Substitutions in a minibinder against acylphosphatase

The starting design is a 72-residue minibinder that lays its third strand alongside a strand of the target, an acylphosphatase from Hydrogenothermaceae. All structures and effects on binding described here are computed, not measured.

Target sequence: MQLHIIFAGRVQGVGFRKFVKKVANQMNVRGFVRNLPDGTVEVLAEADEETLKNFFQAIENGPPLASVNGIRYEFLEKEGGFDEFKIEY

Starting design: QVTLRLVTRGGRTFYEIRARFPGSRAQYIIRTPSLARARRIFDRLANSPGPPDALALVREDDDDEAARRRRQ

Co-folded model of the target and the binder:
């Protein structure tokens, strides 16, 4: 299963991508995180549903310097897309 | 379905809007310390005739506020 997330707010330039990758590695979540041109951060996570729910809770507020004021998220019935978690540019 | 709640977390108080629309699996969480902003966004989401992009609405509200300040 995949979880697609868009984070909005003060989310770029605050260590958000490194934070997400650290949590993903701790929880064995695959996928990617990247900055988008509109100032948001995009995450695509792949794991079982229970792991993805816990992963979302762990990252939803971002690192200490971030200020998340909006989130869009969607669970997707897709799998087999990723071998690791990467920061994409 | 759109809800607006006052939430206290970690000593901070803010308004939280959660939204989900028929025909879409996407879910939205919007947080702001401003009641006025929360009410504007809630009303726009609750009265939308279709499934809006709630993050786009938040961005549009920010742009309108910034433009208003530049005129003053």
């Amino acid at each position: 299963m995949q979880l697609h997330i868009i984070f909005a707010g003060r989310v770029q330039g605050v260590g958000f991508r490194k934070f997400v990758k650290k949590v993903a590695n701790q929880m064995n979540v695959r996928g990617f995180v990247r900055n988008l041109p509109d100032g948001t951060v995009e995450v695509l996570a792949e794991a079982d549903e229970e792991t993805l729910k816990n992963f979302f809770q762990a990252i939803e507020n971002g690192p200490p310097l971030a200020s998340v004021n909006g989130i869009r998220y969607e669970f997707l019935e897709k799998e087999g897309g990723f071998d690791e978690f990467k920061i994409e540019y | 379905q759109v809800t607006l709640r006052l939430v206290t977390r970690g000593g901070r108080t803010f308004y939280e809007i959660r939204a989900r629309f028929p025909g879409s699996r996407a879910q939205y969480i919007i947080r702001t310390p401003s009641l006025a902003r929360a009410r504007r966004i809630f009303d726009r989401l609750a009265n939308s005739p279709g499934p809006p992009d709630a993050l786009a609405l938040v961005r549009e509200d920010d742009d309108d506020e910034a433009a208003r300040r530049r005129r003053q």

Binder Gln27, Ile29 and Arg31 form backbone hydrogen bonds with target Tyr73, Ile71 and Asn69, respectively, while binder Tyr28 lies against target Arg72. From the preceding loop, binder Arg25 and Ala26 rest on target Glu74 and Arg72. Binder Leu55, in the second helix, covers target Ile6, Gly70, Ile71 and Arg72, and binder Arg9 and Arg31 form salt bridges with target Glu60.

1. The first variant is p.Gln27Gly + p.Arg37Leu + p.Asp64Glu. Besides pairing through its backbone, binder Gln27 lies against target Tyr73 and makes a further hydrogen bond to it; helical Arg37 and Asp64 have no lasting target contact. The predicted consequence for complex formation is a loss, so the starting design stays. Gly27 keeps only the backbone bond. Binder Arg25, Ala26 and Tyr28 lose interactions with target Glu74 and Arg72, although salt bridges appear elsewhere. Glycine may loosen the strand and loop, but its effect is not isolated.

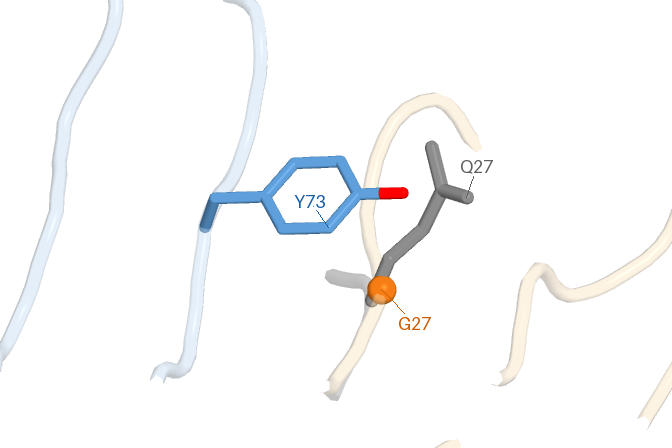
Binder p.Gln27Gly beside target Tyr73, with the old side chain in gray, the new residue in orange and the target residue in blue. These views use one predicted model apiece and draw its polar contacts as dashes; some don't hold up in repeat predictions, and the text doesn't count them.

2. The substitution p.Pro51Ala replaces a binder loop proline that does not engage the target. Carrying it, the binder is expected to attach more firmly, and this becomes the best design so far. Ala51 does not engage the target either, so contacts do not explain the gain. Perhaps a less constrained loop lets the second helix settle better.

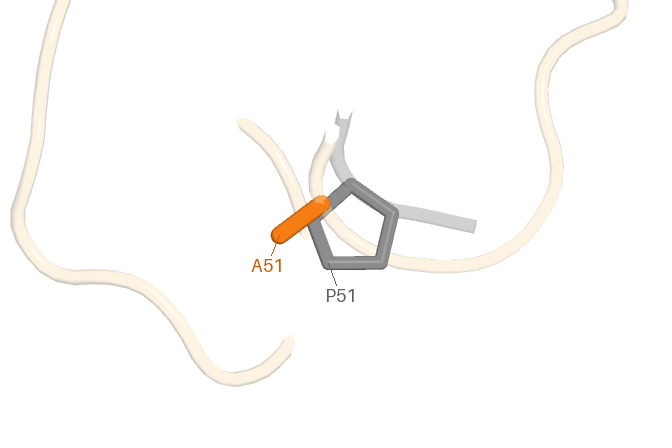
Binder p.Pro51Ala, with no target residue near enough to draw.

3. In p.Arg25Thr + p.Gln27Asn + p.Arg59Leu, the outgoing binder residues respectively rest on target Glu74, bond with target Tyr73 and graze target Asp38. With these changes, the modelled complex seems more loosely bound, and they are dropped. Thr25 adds a hydrogen bond to Glu74 and Leu59 meets target Thr40, while the shorter Asn27 keeps its packing and backbone pairing but loses the additional hydrogen bond to Tyr73. The cost could come from that shortening or from removing arginines near acidic target residues.

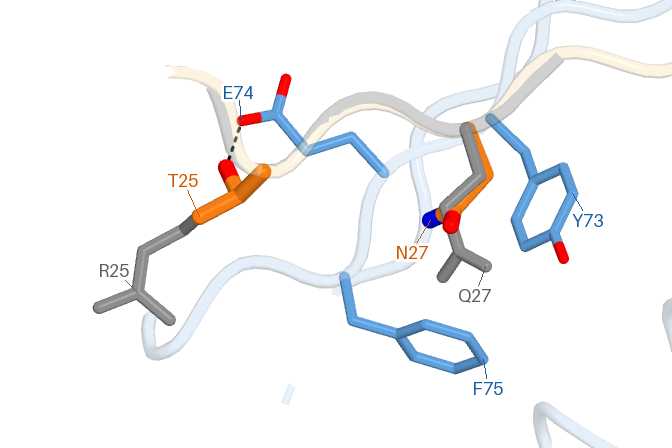
Binder p.Gln27Asn and p.Arg25Thr with target Tyr73, Glu74 and Phe75.

4. On its own, p.Gln27His replaces the binder glutamine that lies against and hydrogen bonds to target Tyr73. In this model, it appears to leave the binder no better or worse at binding, and it is not adopted. His27 retains the backbone bond and the packing without the additional hydrogen bond. That bond may be dispensable, or contact between the two rings may make up for it.

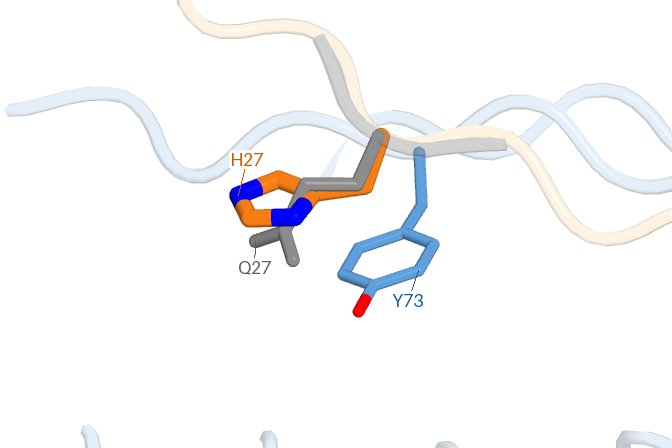
Binder p.Gln27His next to target Tyr73.

5. The variant p.Gln27His + p.Tyr28Trp + p.Asn47Arg alters the binder's partner for target Tyr73, the tyrosine that lies against and hydrogen bonds to target Arg72, and a first-helix residue without stable target contact. Predicted binding deteriorates against the best design so far, which stands. His27 behaves as before, Arg47 finds no partner, and Trp28 touches Arg72 without the hydrogen bond. Since His27 alone is neutral, the missing tyrosine hydroxyl is a plausible cause, though Arg47 is not excluded.

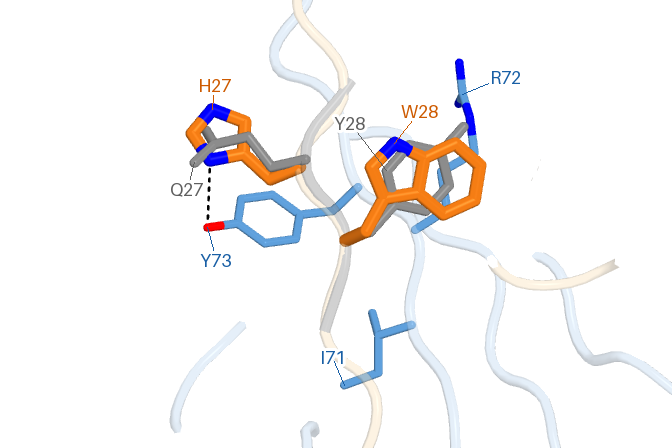
Binder p.Gln27His and p.Tyr28Trp with target Ile71, Arg72 and Tyr73.

6. Next is p.Tyr28Glu + p.Ile29Leu + p.Arg59Met. Binder Tyr28 holds target Arg72, Ile29 nestles against target Phe56, Ile71 and Tyr73, and Arg59 brushes target Asp38. The combination is predicted to impair binding severely and is discarded. Glu28 forms a salt bridge with Arg72 and Met59 leans on Asp38, but Leu29 no longer reaches Phe56. Charge pairing apparently cannot offset the combined changes, which remove an aromatic ring and a β-branched residue, both well suited to strands.

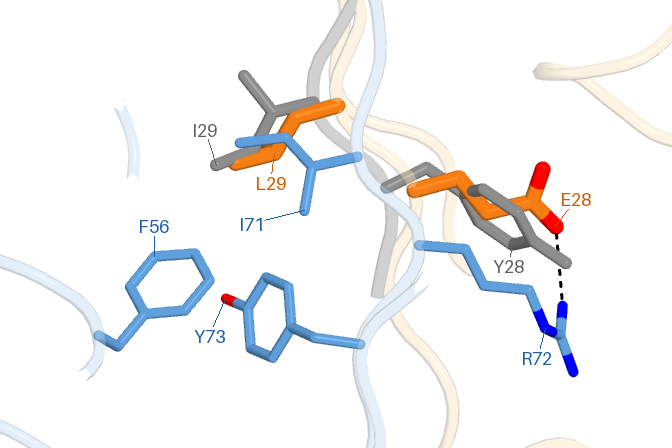
Binder p.Ile29Leu and p.Tyr28Glu with target Phe56, Ile71, Arg72 and Tyr73.

7. Here p.Asn47Arg is made alone, at a first-helix position with no persistent target contact. The computed consequence for complex formation is essentially nil, and Asn47 stays. Arg47 gains no partner, and the salt bridge from binder Arg9 to target Glu60 disappears, which suggests that it contributes little. The result also points to Trp28 as the likely liability in variant 5.

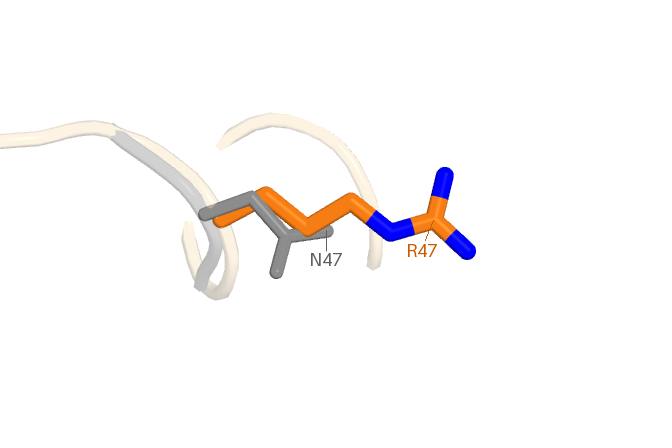
Binder p.Asn47Arg, with no target residue within drawing range.

8. The substitution p.Asp62Met replaces an aspartate in the binder's second helix that has no regular contact with the target. Carrying it, the binder is predicted to attach less firmly, so Asp62 is retained. Met62 makes no regular contact either, leaving the loss unexplained at the interface. The aspartate may help to stabilize or position its highly charged helix.

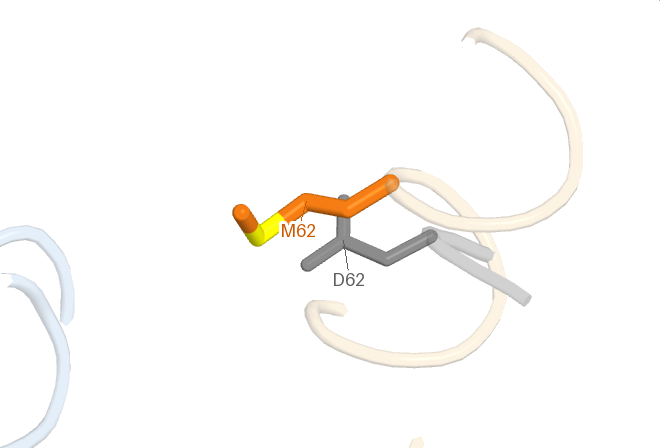
Binder p.Asp62Met, with no target residue close enough to show.

9. In p.Gln27His + p.Leu35Lys + p.Asp61Glu, only binder Gln27 starts with a target partner, Tyr73; Leu35 and Asp61 sit in the first and second helices. With these substitutions, the modelled complex seems more tightly bound, and all three join Ala51 in the best design so far. His27 keeps the backbone bond and packing with Tyr73, Lys35 and Glu61 make no lasting contact, and binder Arg9 loses its bridge to target Glu60. Because His27 alone is neutral, the gain probably involves the helical substitutions, though the contacts do not show how.

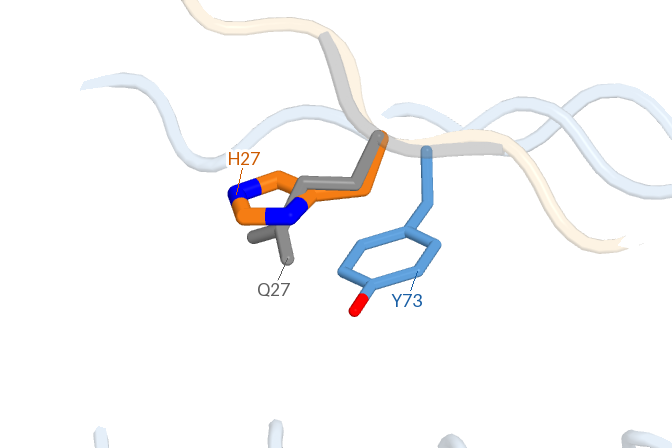
Binder p.Gln27His against target Tyr73.

10. The substitution p.Arg25Lys changes a binder loop residue that now rests on target Glu74 and hydrogen bonds to the backbone of target Phe75. In this model, it leaves the binder about equally good at binding, and Arg25 is kept. Lys25 stays against Glu74 but gives up the bond to Phe75. A long, positive side chain beside the glutamate seems to be sufficient.

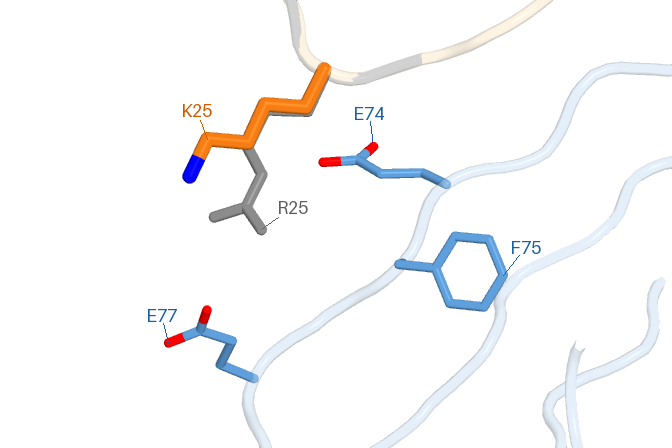
Binder p.Arg25Lys with target Glu74, Phe75 and Glu77.

11. The variant p.Gln1Met + p.Tyr28Trp + p.Asp62Met changes the binder tyrosine on target Arg72 and two residues that do not engage the target. Predicted binding falls sharply relative to the best design so far, and the variant is rejected. Trp28 again touches Arg72 without a hydrogen bond, Met62 just reaches target Asn69, and Met1 has no partner. Earlier variants cast suspicion on both Trp28 and Met62, and their costs may add up.

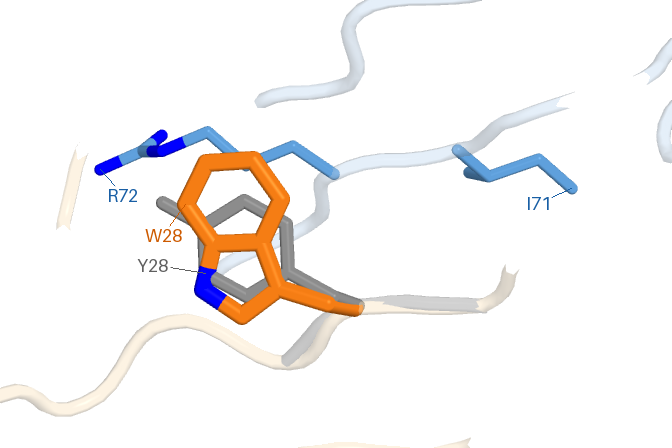
Binder p.Tyr28Trp with target Ile71 and Arg72.

12. Now p.Asp62Met is made alone in the updated design, where binder Asp62 still lacks a stable target contact. It is predicted to impair binding and is not kept. Met62 again has no steady partner, so any effect is presumably indirect. The loss is smaller than in variant 11, consistent with an additional cost there from Trp28, or possibly Met1.

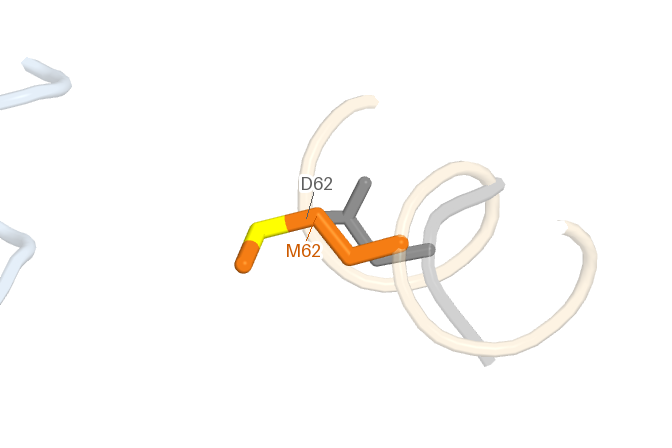
Binder p.Asp62Met, with no target residue near enough to include.

13. The single substitution p.Tyr28Met removes the binder ring that lies against target Arg72, along with its hydroxyl. The predicted consequence for complex formation is a large loss, and Tyr28 stays. Met28 still touches Arg72 but makes no hydrogen bond, and binder Leu55 loses contact with target Ile71 and Arg72. This variant isolates position 28. Tyrosine probably offers the arginine both a flat face and a polar partner while supporting the packing of the nearby helix.

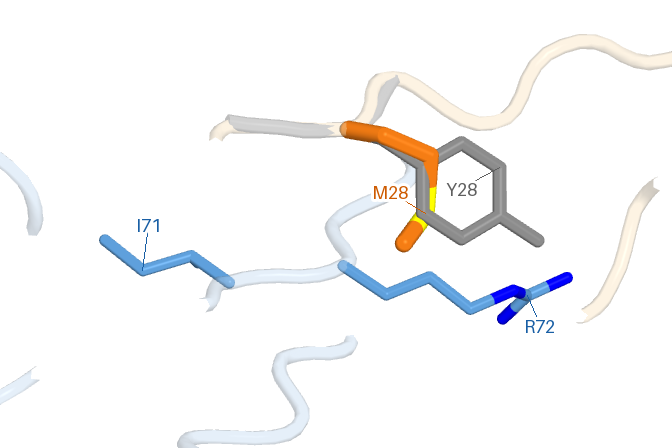
Binder p.Tyr28Met with target Ile71 and Arg72.

14. In p.Tyr28Trp + p.Val58Ala + p.Asp62Met, the binder tyrosine bonded to target Arg72 changes along with two second-helix residues lacking steady target contacts. Carrying these, the binder is expected to attach far less firmly, and none is taken forward. Trp28 keeps only its packing, Ala58 grazes target Gly70, Met62 settles against target Gly9 and Asn69, and binder Arg9 regains target Glu60. The added contacts apparently do not make up for replacing Tyr28 and Asp62.

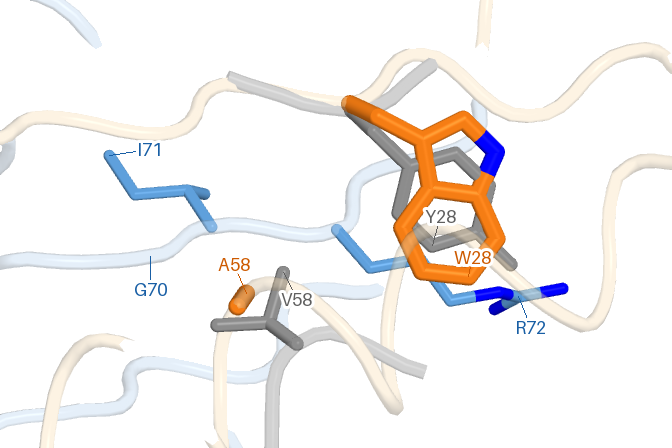
Binder p.Tyr28Trp and p.Val58Ala with target Gly70, Ile71 and Arg72.

15. The variant p.Tyr28Trp + p.Ser48Asn + p.Gly50Val pairs the same change opposite target Arg72 with two at binder loop positions that have no target partners. With it, the modelled complex seems much more loosely bound, so the best design so far is unchanged. Trp28 lacks the hydrogen bond, and binder Leu55 slips off Arg72, although binder Arg9 again bridges to target Glu60. Asn48 and Val50 gain no contacts. Losing the tyrosine is a likely cause, and replacing a glycine may also strain the loop.

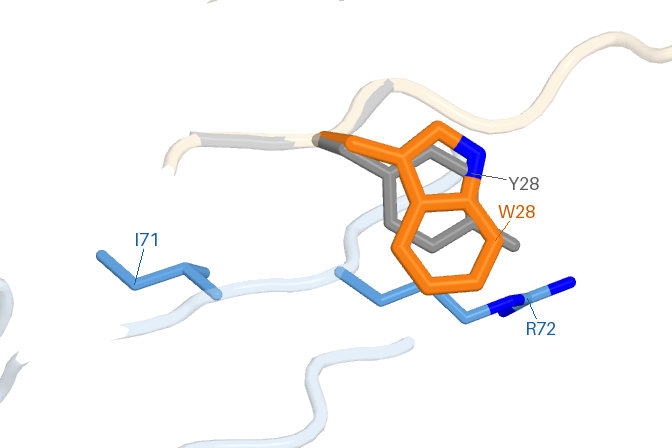
Binder p.Tyr28Trp beside target Ile71 and Arg72.

16. In p.His27Gly + p.Pro49Met + p.Asp64Glu, binder His27 starts against target Tyr73, while Pro49 and Asp64 have no lasting target contact. In this model, the changes appear to leave the binder far worse at binding, and they are dropped. Gly27 retains only its backbone bond, and binder Arg25 and Ala26 lose their hold on target Glu74 and Arg72. Target Glu60 gains a salt bridge from binder Arg18 but also lies near the like-charged binder Glu16. The resemblance to variant 1 implicates glycine, although both variants also carry Glu64.

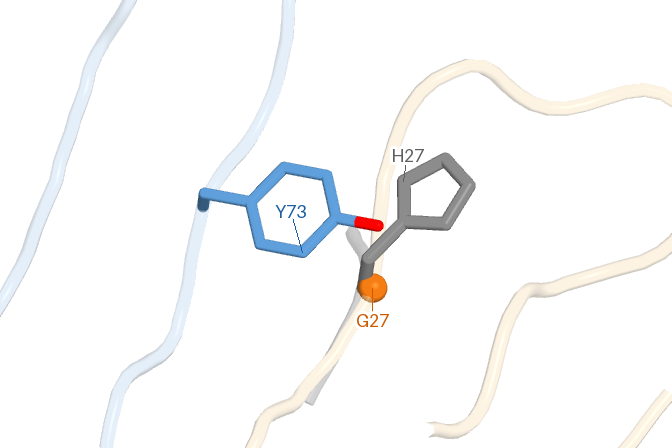
Binder p.His27Gly next to target Tyr73.

The best design overall is variant 9, which carries p.Gln27His + p.Leu35Lys + p.Pro51Ala + p.Asp61Glu and is predicted to bind far better than the starting design.

Final design: QVTLRLVTRGGRTFYEIRARFPGSRAHYIIRTPSKARARRIFDRLANSPGAPDALALVREEDDDEAARRRRQ

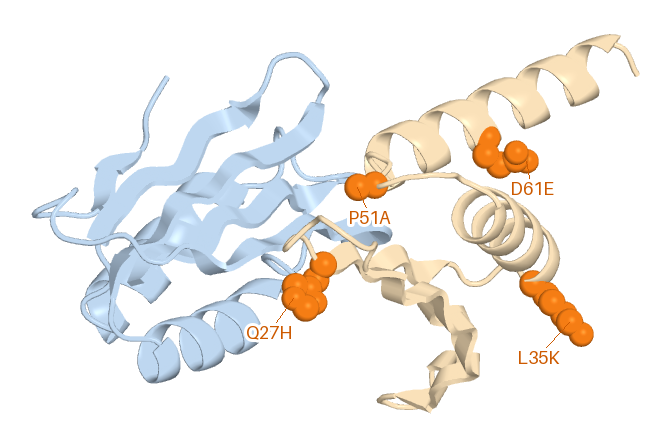
The whole final complex, with the target in pale blue, the binder in pale orange and the side chains that differ from the start as orange spheres.

Against this target, the predictions favor a binder strand paired with the backbone of target Asn69, Ile71 and Tyr73. The clearest preference is for tyrosine at binder position 28, both packed against and hydrogen bonded to target Arg72. Position 27 suits glutamine or histidine, either of which covers target Tyr73, and position 25 accepts arginine or lysine beside target Glu74. Binder Ile29 reaches the hydrophobic patch at target Phe56, and binder Arg59 pairs with target Asp38, though neither is varied alone. Binder Arg31, bonded to target Glu60 and Asn61, and binder Ala26 and Leu55, both against target Arg72, complete the interface but are never substituted.

The predictions disfavor variants with tryptophan, methionine or glutamate at binder position 28, glycine at 27 or methionine at 62, and extra peripheral salt bridges do not rescue them. They favor preserving the strand's packing and seeking gains in the loops and helices that support it.